# Shaping a nanobody against a bacterial heat-shock protein

The site on this heat-shock protein from Rhodospirillales poses a problem of mixed chemistry. Prolines, alanines and leucines lie among charged side chains, spread over helix, strand and loop. A binder must fit that surface while compensating for the water it displaces from polar groups.

Target sequence: MAAGGDEDRDWQRLDKWLWCARVAKTRADCSRLVARGAVRLNRQPVDKPHAKLRPGDVMTLALGGPERGSVRVWRILALAGRRGPAPEARALYEDLTEPPPGAPPPAAP

Starting nanobody: QVQLQESGGGSVQAGGSLKLSCAASGRNFRILVMGWFRQAPGQDREFVATITLGEIASYADSVKGRFTISRDNAKNTGYLQMNSLKPEDTAVYYCAAVTVDLDDPGVVYRYWGQGTQVTVSS

In silico complex, binder last:
């Protein structure tokens, strides 16, 4: 692709983004999470690992099984250029499990 | 802790330009992601733009080609250049940042500014 082709894109493959965000250890595991229906984007179920993910999307992510799993609600802040260290991965999204914007952010831990 | 201060808002006619600034201040921190969100009356806060470590900027479809996000790491300041403004861009614009505490780099913090009003008249 010509230089700058990926820079014009405002979306990223869902499975790659999940891997860069350290949701699972391998891209294959991230693809399987999507295929199993673990992810919703903007409230809609998504089962295609290559689905387009954009900054501003709200993702619902169901991790673990129905009895012991947890549900995360994330706002996507940025697309990922690489799978970096854990702090870099956590910077790609905002955890919205708490009340929506308009409330003060939680105090620092 | 880190504090964010927006500036540069105001009123302009449609087709005009504004440049927003967001200055971050605090002790011993690094900004991993800086960005802008906006909220119009009666609407949810919506994503506008972000800029991250070593990555190109990302934009909402509604502003792509008209807005440009940038950052000056030496000043811990982010900027949003807004060109070809439309009445639909009228909103309170919030700066957001995700930082790491350099004294404890495993911990990230999220901050919001208090908002700056942008009003675009037709």
């Amino acid at each position: 692709m010509a230089a700058g082709g990926d820079e014009d894109r405002d979306w990223q493959r869902l499975d790659k983004w999940l891997w860069c965000a350290r949701v699972a250890k391998t891209r294959a595991d991230c693809s399987r999470l999507v295929a199993r229906g673990a992810v919703r984007l903007n409230r809609q179920p998504v089962d295609k690992p290559h689905a387009k993910l954009r900054p501003g999307d709200v993702m619902t992510l169901a991790l673990g099984g129905p009895e012991r799993g947890s549900v995360r609600v994330w706002r996507i802040l940025a697309l990922a250029g690489r799978r970096g260290p854990a702090p870099e991965a956590r910077a790609l999204y905002e955890d919205l499990t708490e009340p929506p914007p308009g409330a003060p952010p939680p105090a620092a831990p | 802790q880190v504090q964010l201060q927006e500036s540069g808002g105001g009123s302009v006619q449609a087709g005009g330009s504004l440049k927003l600034s967001c200055a971050a201040s605090g002790r011993n921190f690094r900004i991993l992601v800086m960005g802008w969100f906006r909220q119009a009356p009666g609407q949810d806060r919506e994503f506008v733009a972000t800029i991250t470590l070593g990555e190109i900027a990302s934009y909402a479809d509604s502003v792509k080609g008209r807005f440009t996000i940038s950052r000056d790491n030496a000043k811990n300041t982010g900027y949003l250049q807004m060109n070809s403004l439309k009445p639909e861009d009228t909103a309170v614009y919030y700066c957001a940042a995700v930082t790491v505490d350099l004294d404890d780099p495993g911990v990230v913090y999220r901050y919001w500014g208090q908002g700056t009003q942008v009003t675009v008249s037709s």

Every structure and binding effect described here is computed rather than measured. Numbering runs sequentially along each chain, not by an antibody scheme, and CDR1 to CDR3 are the nanobody's recognition loops.

## Round 1. L32S and Y59F

The pair L32S and Y59F is classed as reducing predicted affinity. In the binder, L32 of CDR1 rests against target P87 and A91, while Y59 of CDR2 grazes target D10. The variant has no reliable pose. Serine may sacrifice nonpolar packing, but the two effects cannot be separated. The starting design stays.

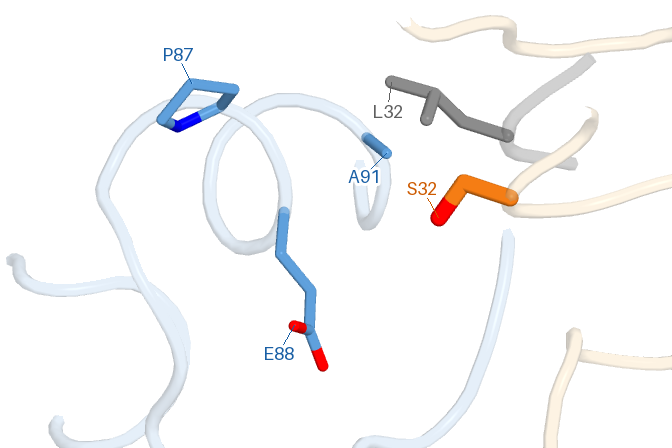
L32S near target P87, E88 and A91, with the old side chain gray, the new one orange and target residues blue. Only one of the repeated predictions is pictured each time, with dashes for its possible hydrogen bonds; the description keeps to bonds found in a majority of the models.

## Round 2. P105V

The P105V variant is predicted to bind about as well as the running best. The CDR3 proline only brushes target P87, and valine makes no lasting contact, so little seems at stake. Proline stays.

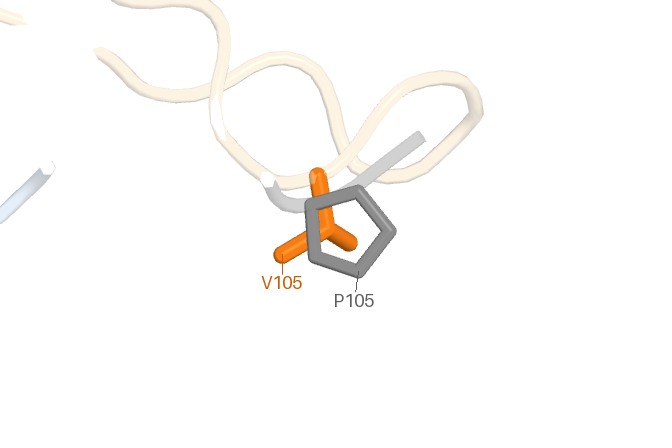
P105V, with no target residue near enough to draw.

## Round 3. S58D

S58D impairs modelled binding. The CDR2 serine sits against target P55, whereas the aspartate variant cannot be placed with confidence. A carboxylate is probably costly to strip of water beside a nonpolar ring. Serine stays.

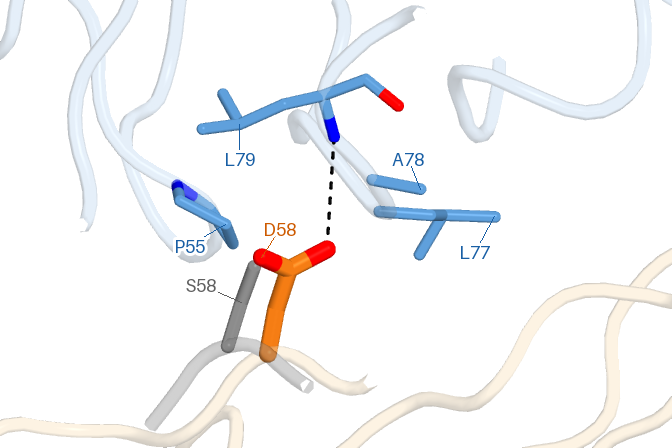
S58D near target P55, L77, A78 and L79.

## Round 4. Y109R

For Y109R, the computed result is a gain in binding over the running best. Neither tyrosine nor arginine at this CDR3 position touches the target consistently, so contacts do not explain it. Y109R is carried forward.

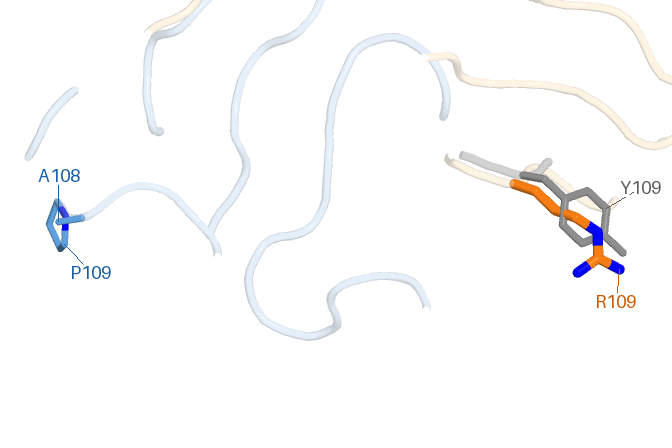
Binder change Y109R near target A108 and P109.

## Round 5. L32V and P105L

With L32V and P105L, predicted affinity goes down. Binder L32 previously lay against target A91, and binder P105 skimmed target P87; now no dependable pose emerges. The shorter valine may reach the helix less well, though it is not tested alone. Both changes are dropped.

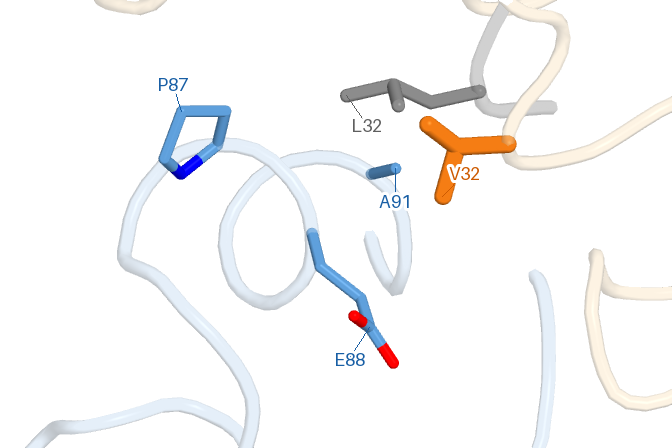
L32V near target P87, E88 and A91.

## Round 6. P105N

If P105N were made, binding would be expected to suffer. Proline's light touch on target P87 gives way to an uncertain pose. Since valine is tolerated here, asparagine's polarity or backbone preferences seem likelier causes than loss of the ring. Proline remains.

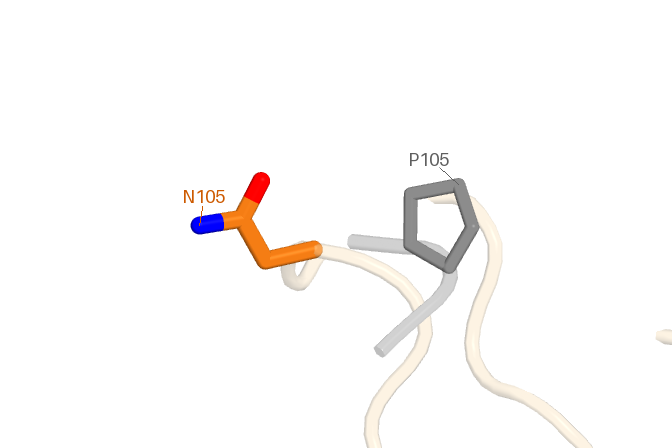
P105N laid onto the earlier design's pose, with no target residue close enough to show.

## Round 7. R110L

R110L is classed as greatly enhancing predicted affinity. The CDR3 arginine hydrogen-bonds to the backbone of target R90 and Y93 and leans on target E94. Leucine keeps only the E94 contact, the pose shifts, and binder G106 loses its backbone hydrogen bond to target R90.

Fewer hydrogen bonds can thus accompany a better design. Plausibly, arginine's bonds do not repay the cost of partly burying its charge, while leucine fits against the hydrocarbon portion of the glutamate. R110L joins the running best.

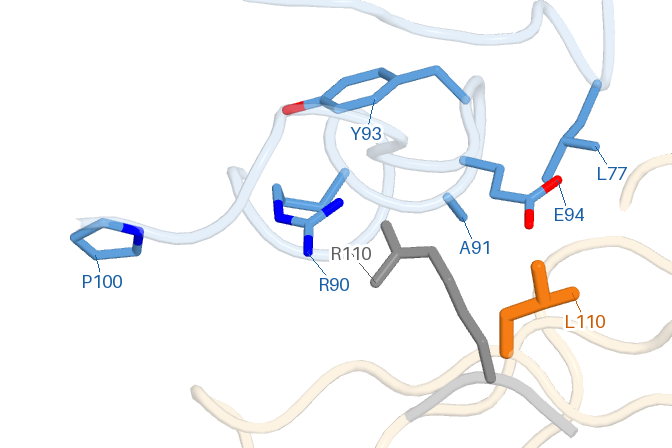
R110L among target L77, R90, A91, Y93 and E94.

## Round 8. V100L

The V100L variant binds about the same in the prediction. In CDR3, leucine settles against target P87, which valine hardly reaches, but the closer contact brings no evident benefit. Valine is retained.

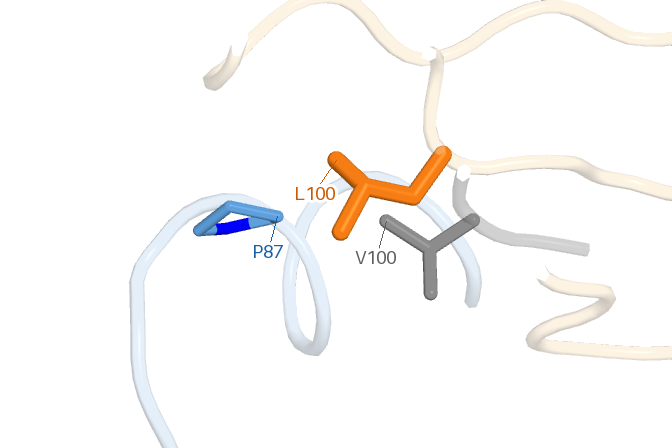
V100L beside target P87.

## Round 9. S58N and L110R

Together, S58N and L110R severely impair predicted binding. The original serine and leucine meet target P55 and E94, respectively; the variant has no trustworthy pose. Undoing round 7 probably explains much of the loss, leaving asparagine's share unknown. Neither is kept.

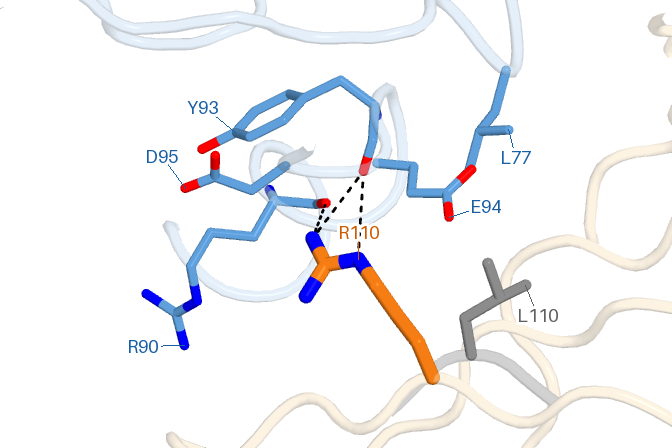
L110R near target R90, Y93 and E94.

## Round 10. P105M

For P105M, computed binding is on a par with the running best. Methionine, like proline, merely grazes target P87, so its length apparently finds nothing more to grip. The change is set aside.

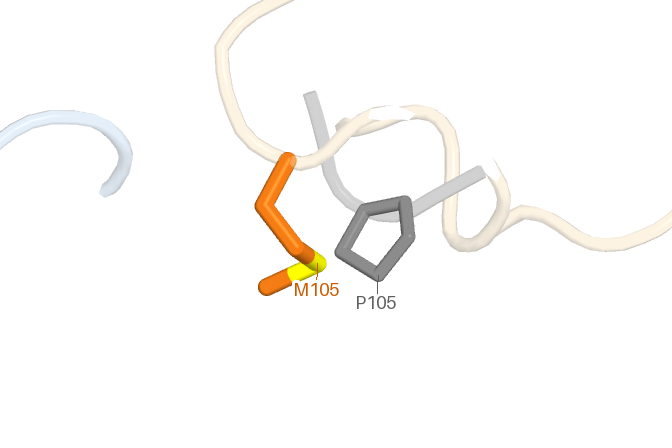
P105M, with no target residue within drawing range.

## Round 11. V33W

V33W sends predicted affinity sharply down. The CDR1 valine nestles against target A78 and A91, and tryptophan leaves the pose unresolved. Contact with such small residues implies a close approach, probably too close for an indole ring. Valine stays.

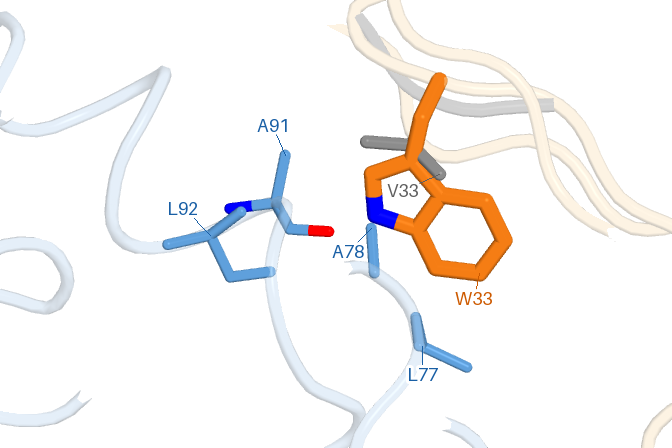
V33W laid onto the earlier design's pose, near target L77, A78, A91 and L92.

## Round 12. T52K

If T52K were made, binding would be expected to weaken greatly. The CDR2 threonine lightly touches target A78 and L79; with lysine, no convincing pose is found. Even a marginal contact may offer too little room or water for a long, charged chain. Threonine stays.

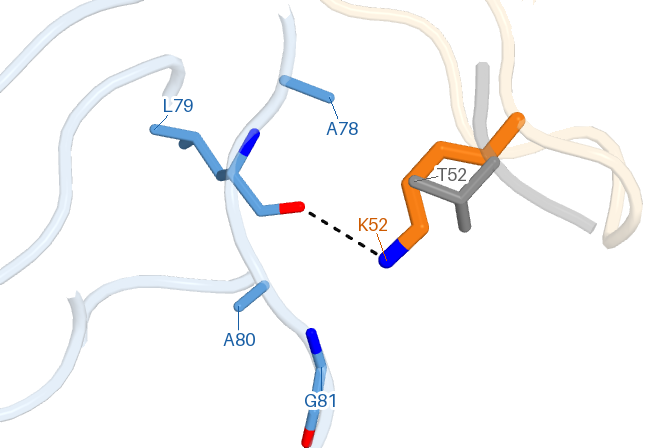
T52K beside target A78, L79, A80 and G81.

## Round 13. V98K and L110Y

The combination of V98K and L110Y is classed as strongly reducing predicted affinity. These CDR3 positions previously met target A91 and E94, respectively, and the variant cannot be placed reliably. A buried charge, a bulky ring or both could be responsible. Neither is adopted.

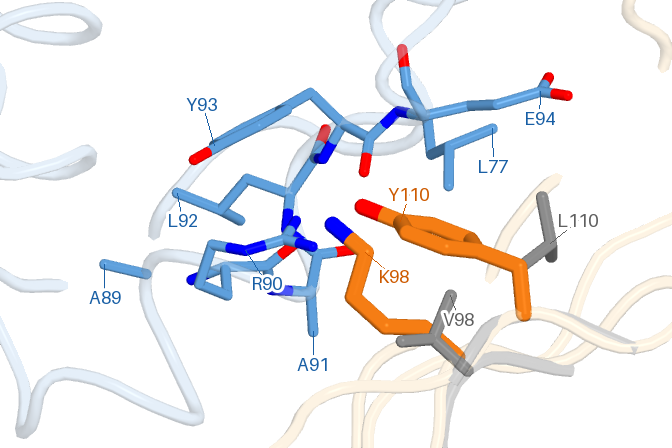
V98K and L110Y laid onto the earlier design's pose, near target L77, R90, A91 and E94.

## Round 14. A57I and G106S

The variant with A57I and G106S is predicted to bind better. Neither original residue has a steady partner. Now I57 in CDR2 touches target M1, and S106 in CDR3 makes a backbone hydrogen bond to target R90. Binder I56 also gains contact with target L79.

Added nonpolar packing may help, as may a backbone less flexible than glycine's, but neither change can take sole credit. Both are carried forward.

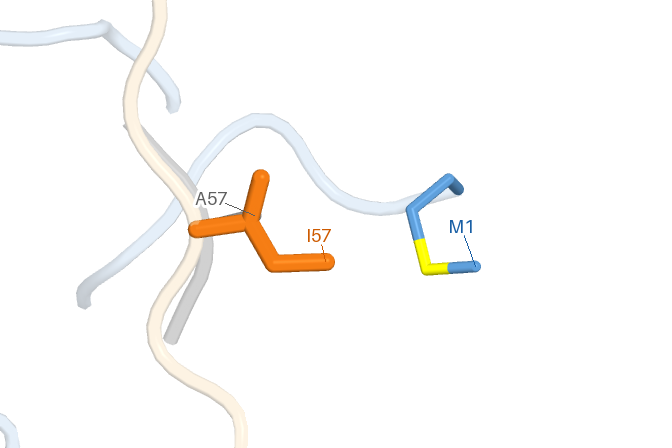
A57I beside target M1.

## Round 15. P105L

P105L scarcely moves modelled binding. Proline brushes target P87 and R90, leucine only P87, and binder S106 loses its hydrogen bond to R90 without evident cost. This tolerance points to L32V as the liability in round 5, although the background differs. Proline stays.

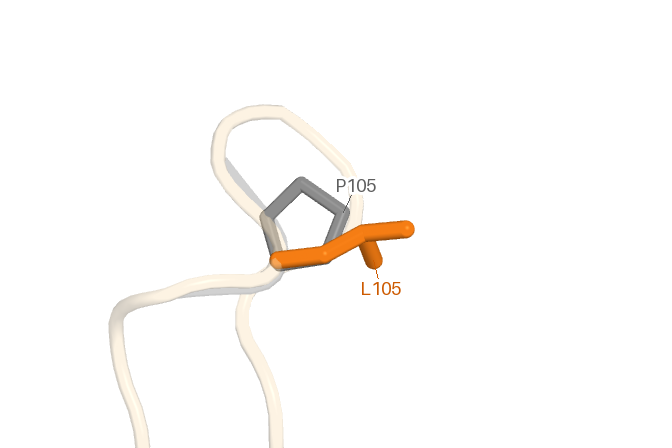
P105L, with no target residue close enough to appear.

## Round 16. Y59H and V98W

For Y59H with V98W, the result is a large loss of predicted binding. Beforehand, binder Y59 makes a backbone hydrogen bond to target D10, and binder V98 sits on target A91; afterward the pose is uncertain. Crowding by tryptophan is plausible, but histidine may contribute. Both are discarded.

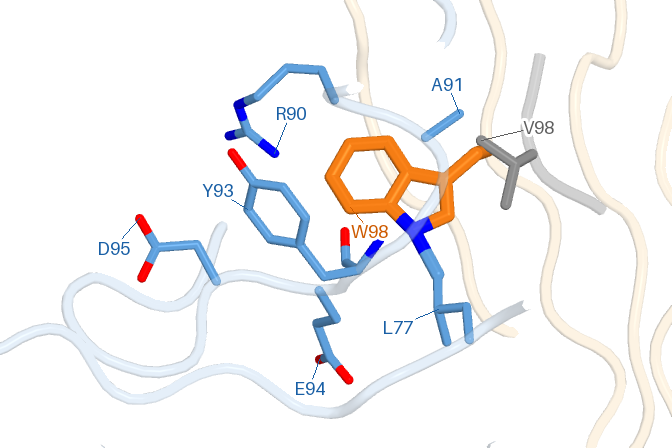
V98W near target L77, R90, A91 and E94.

## Round 17. Y59I

With Y59I, predicted affinity falls. The backbone hydrogen bond to target D10 gives way to a faint contact. Isoleucine offers the same backbone groups, so the tyrosine side chain may help hold this stretch of CDR2 in shape. Tyrosine stays.

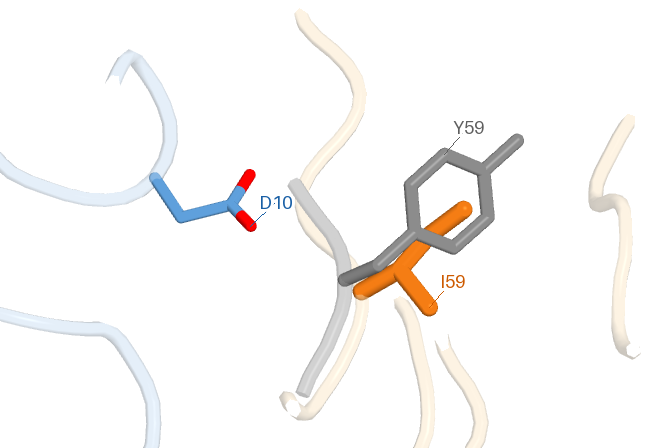
Y59I beside target D10.

## Round 18. S58V

If S58V were made, binding would be expected to stay about level. Serine meets only target P55, while valine also reaches target D10 and L79, and binder T50 gains contact with target P55 and A78. However, binder Y59 loses its hydrogen bond to target D10, so gains and losses may cancel. Serine is kept.

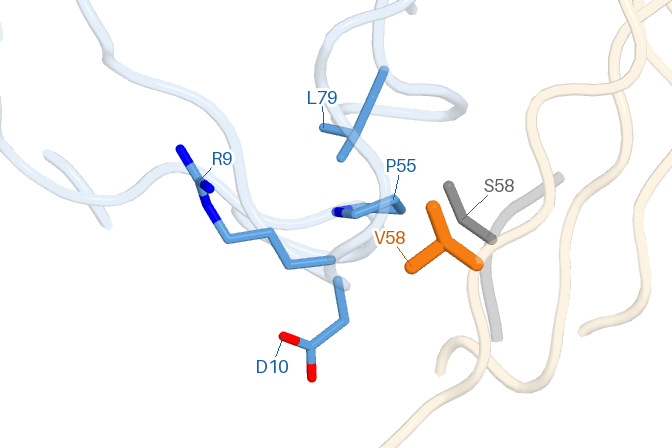
S58V among target R9, D10, P55 and L79.

## Round 19. T50Y and S106Y

The pair T50Y and S106Y is classed as greatly reducing predicted affinity. T50 in CDR2 both rests on target L77 and hydrogen-bonds to its backbone, while the backbone of binder S106 bonds to target R90. The variant has no secure pose. Either ring could obstruct these close approaches, and neither is kept.

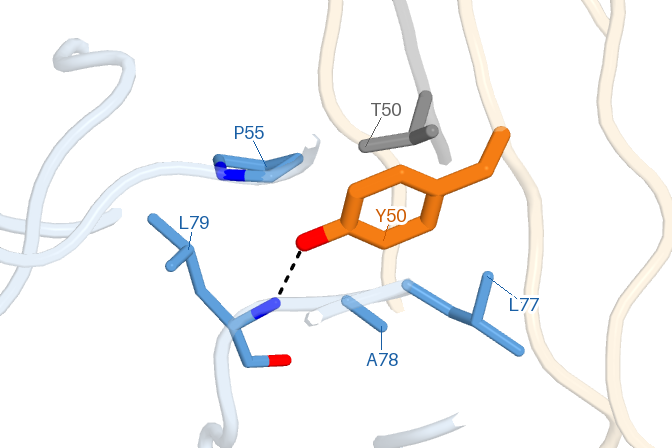
T50Y near target P55, L77, A78 and L79.

## The resulting design

The overall best comes from round 14 and carries A57I, G106S, Y109R and R110L. It is predicted to bind far better than the start, through a confidently modelled interface.

Final sequence: QVQLQESGGGSVQAGGSLKLSCAASGRNFRILVMGWFRQAPGQDREFVATITLGEIISYADSVKGRFTISRDNAKNTGYLQMNSLKPEDTAVYYCAAVTVDLDDPSVVRLYWGQGTQVTVSS

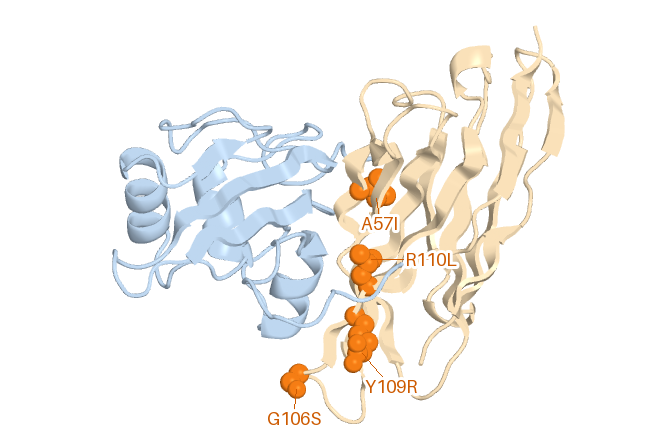
The final complex, with the target pale blue, the binder pale orange and side chains that differ from the start as orange spheres.

## What this target wants

The predictions favor aliphatic side chains of modest size over target P87 and A91, supplied by binder L32, V33, V98, V100 and V108. Beside target E94, they strongly prefer leucine to arginine at binder position 110. The framework adds aromatic packing, with F37 on target R75 and L77, and F47 on target P55 and G56.

In CDR2, the favored design has a small hydrogen-bonding residue, T50, at target L77, and isoleucines at 56 and 57 against target L79 and M1. Binder position 58 accepts small, uncharged serine or valine, and 59 prefers tyrosine to isoleucine. Target D10 engages the backbone of binder Y59 and forms a salt bridge with binder K64. Binder S106 is supported only jointly with I57, and R109 helps for reasons the contacts do not reveal.

The predictions disfavor tryptophan at binder position 33, lysine at 52, aspartate at 58 and asparagine at 105, where the nonpolar replacements tried alone are neutral. Paired changes also caution, less conclusively, against shrinking binder L32 or placing large residues at 50, 98 and 106. Overall, they favor a close, largely nonpolar fit, without added bulk or charge where the two surfaces already meet.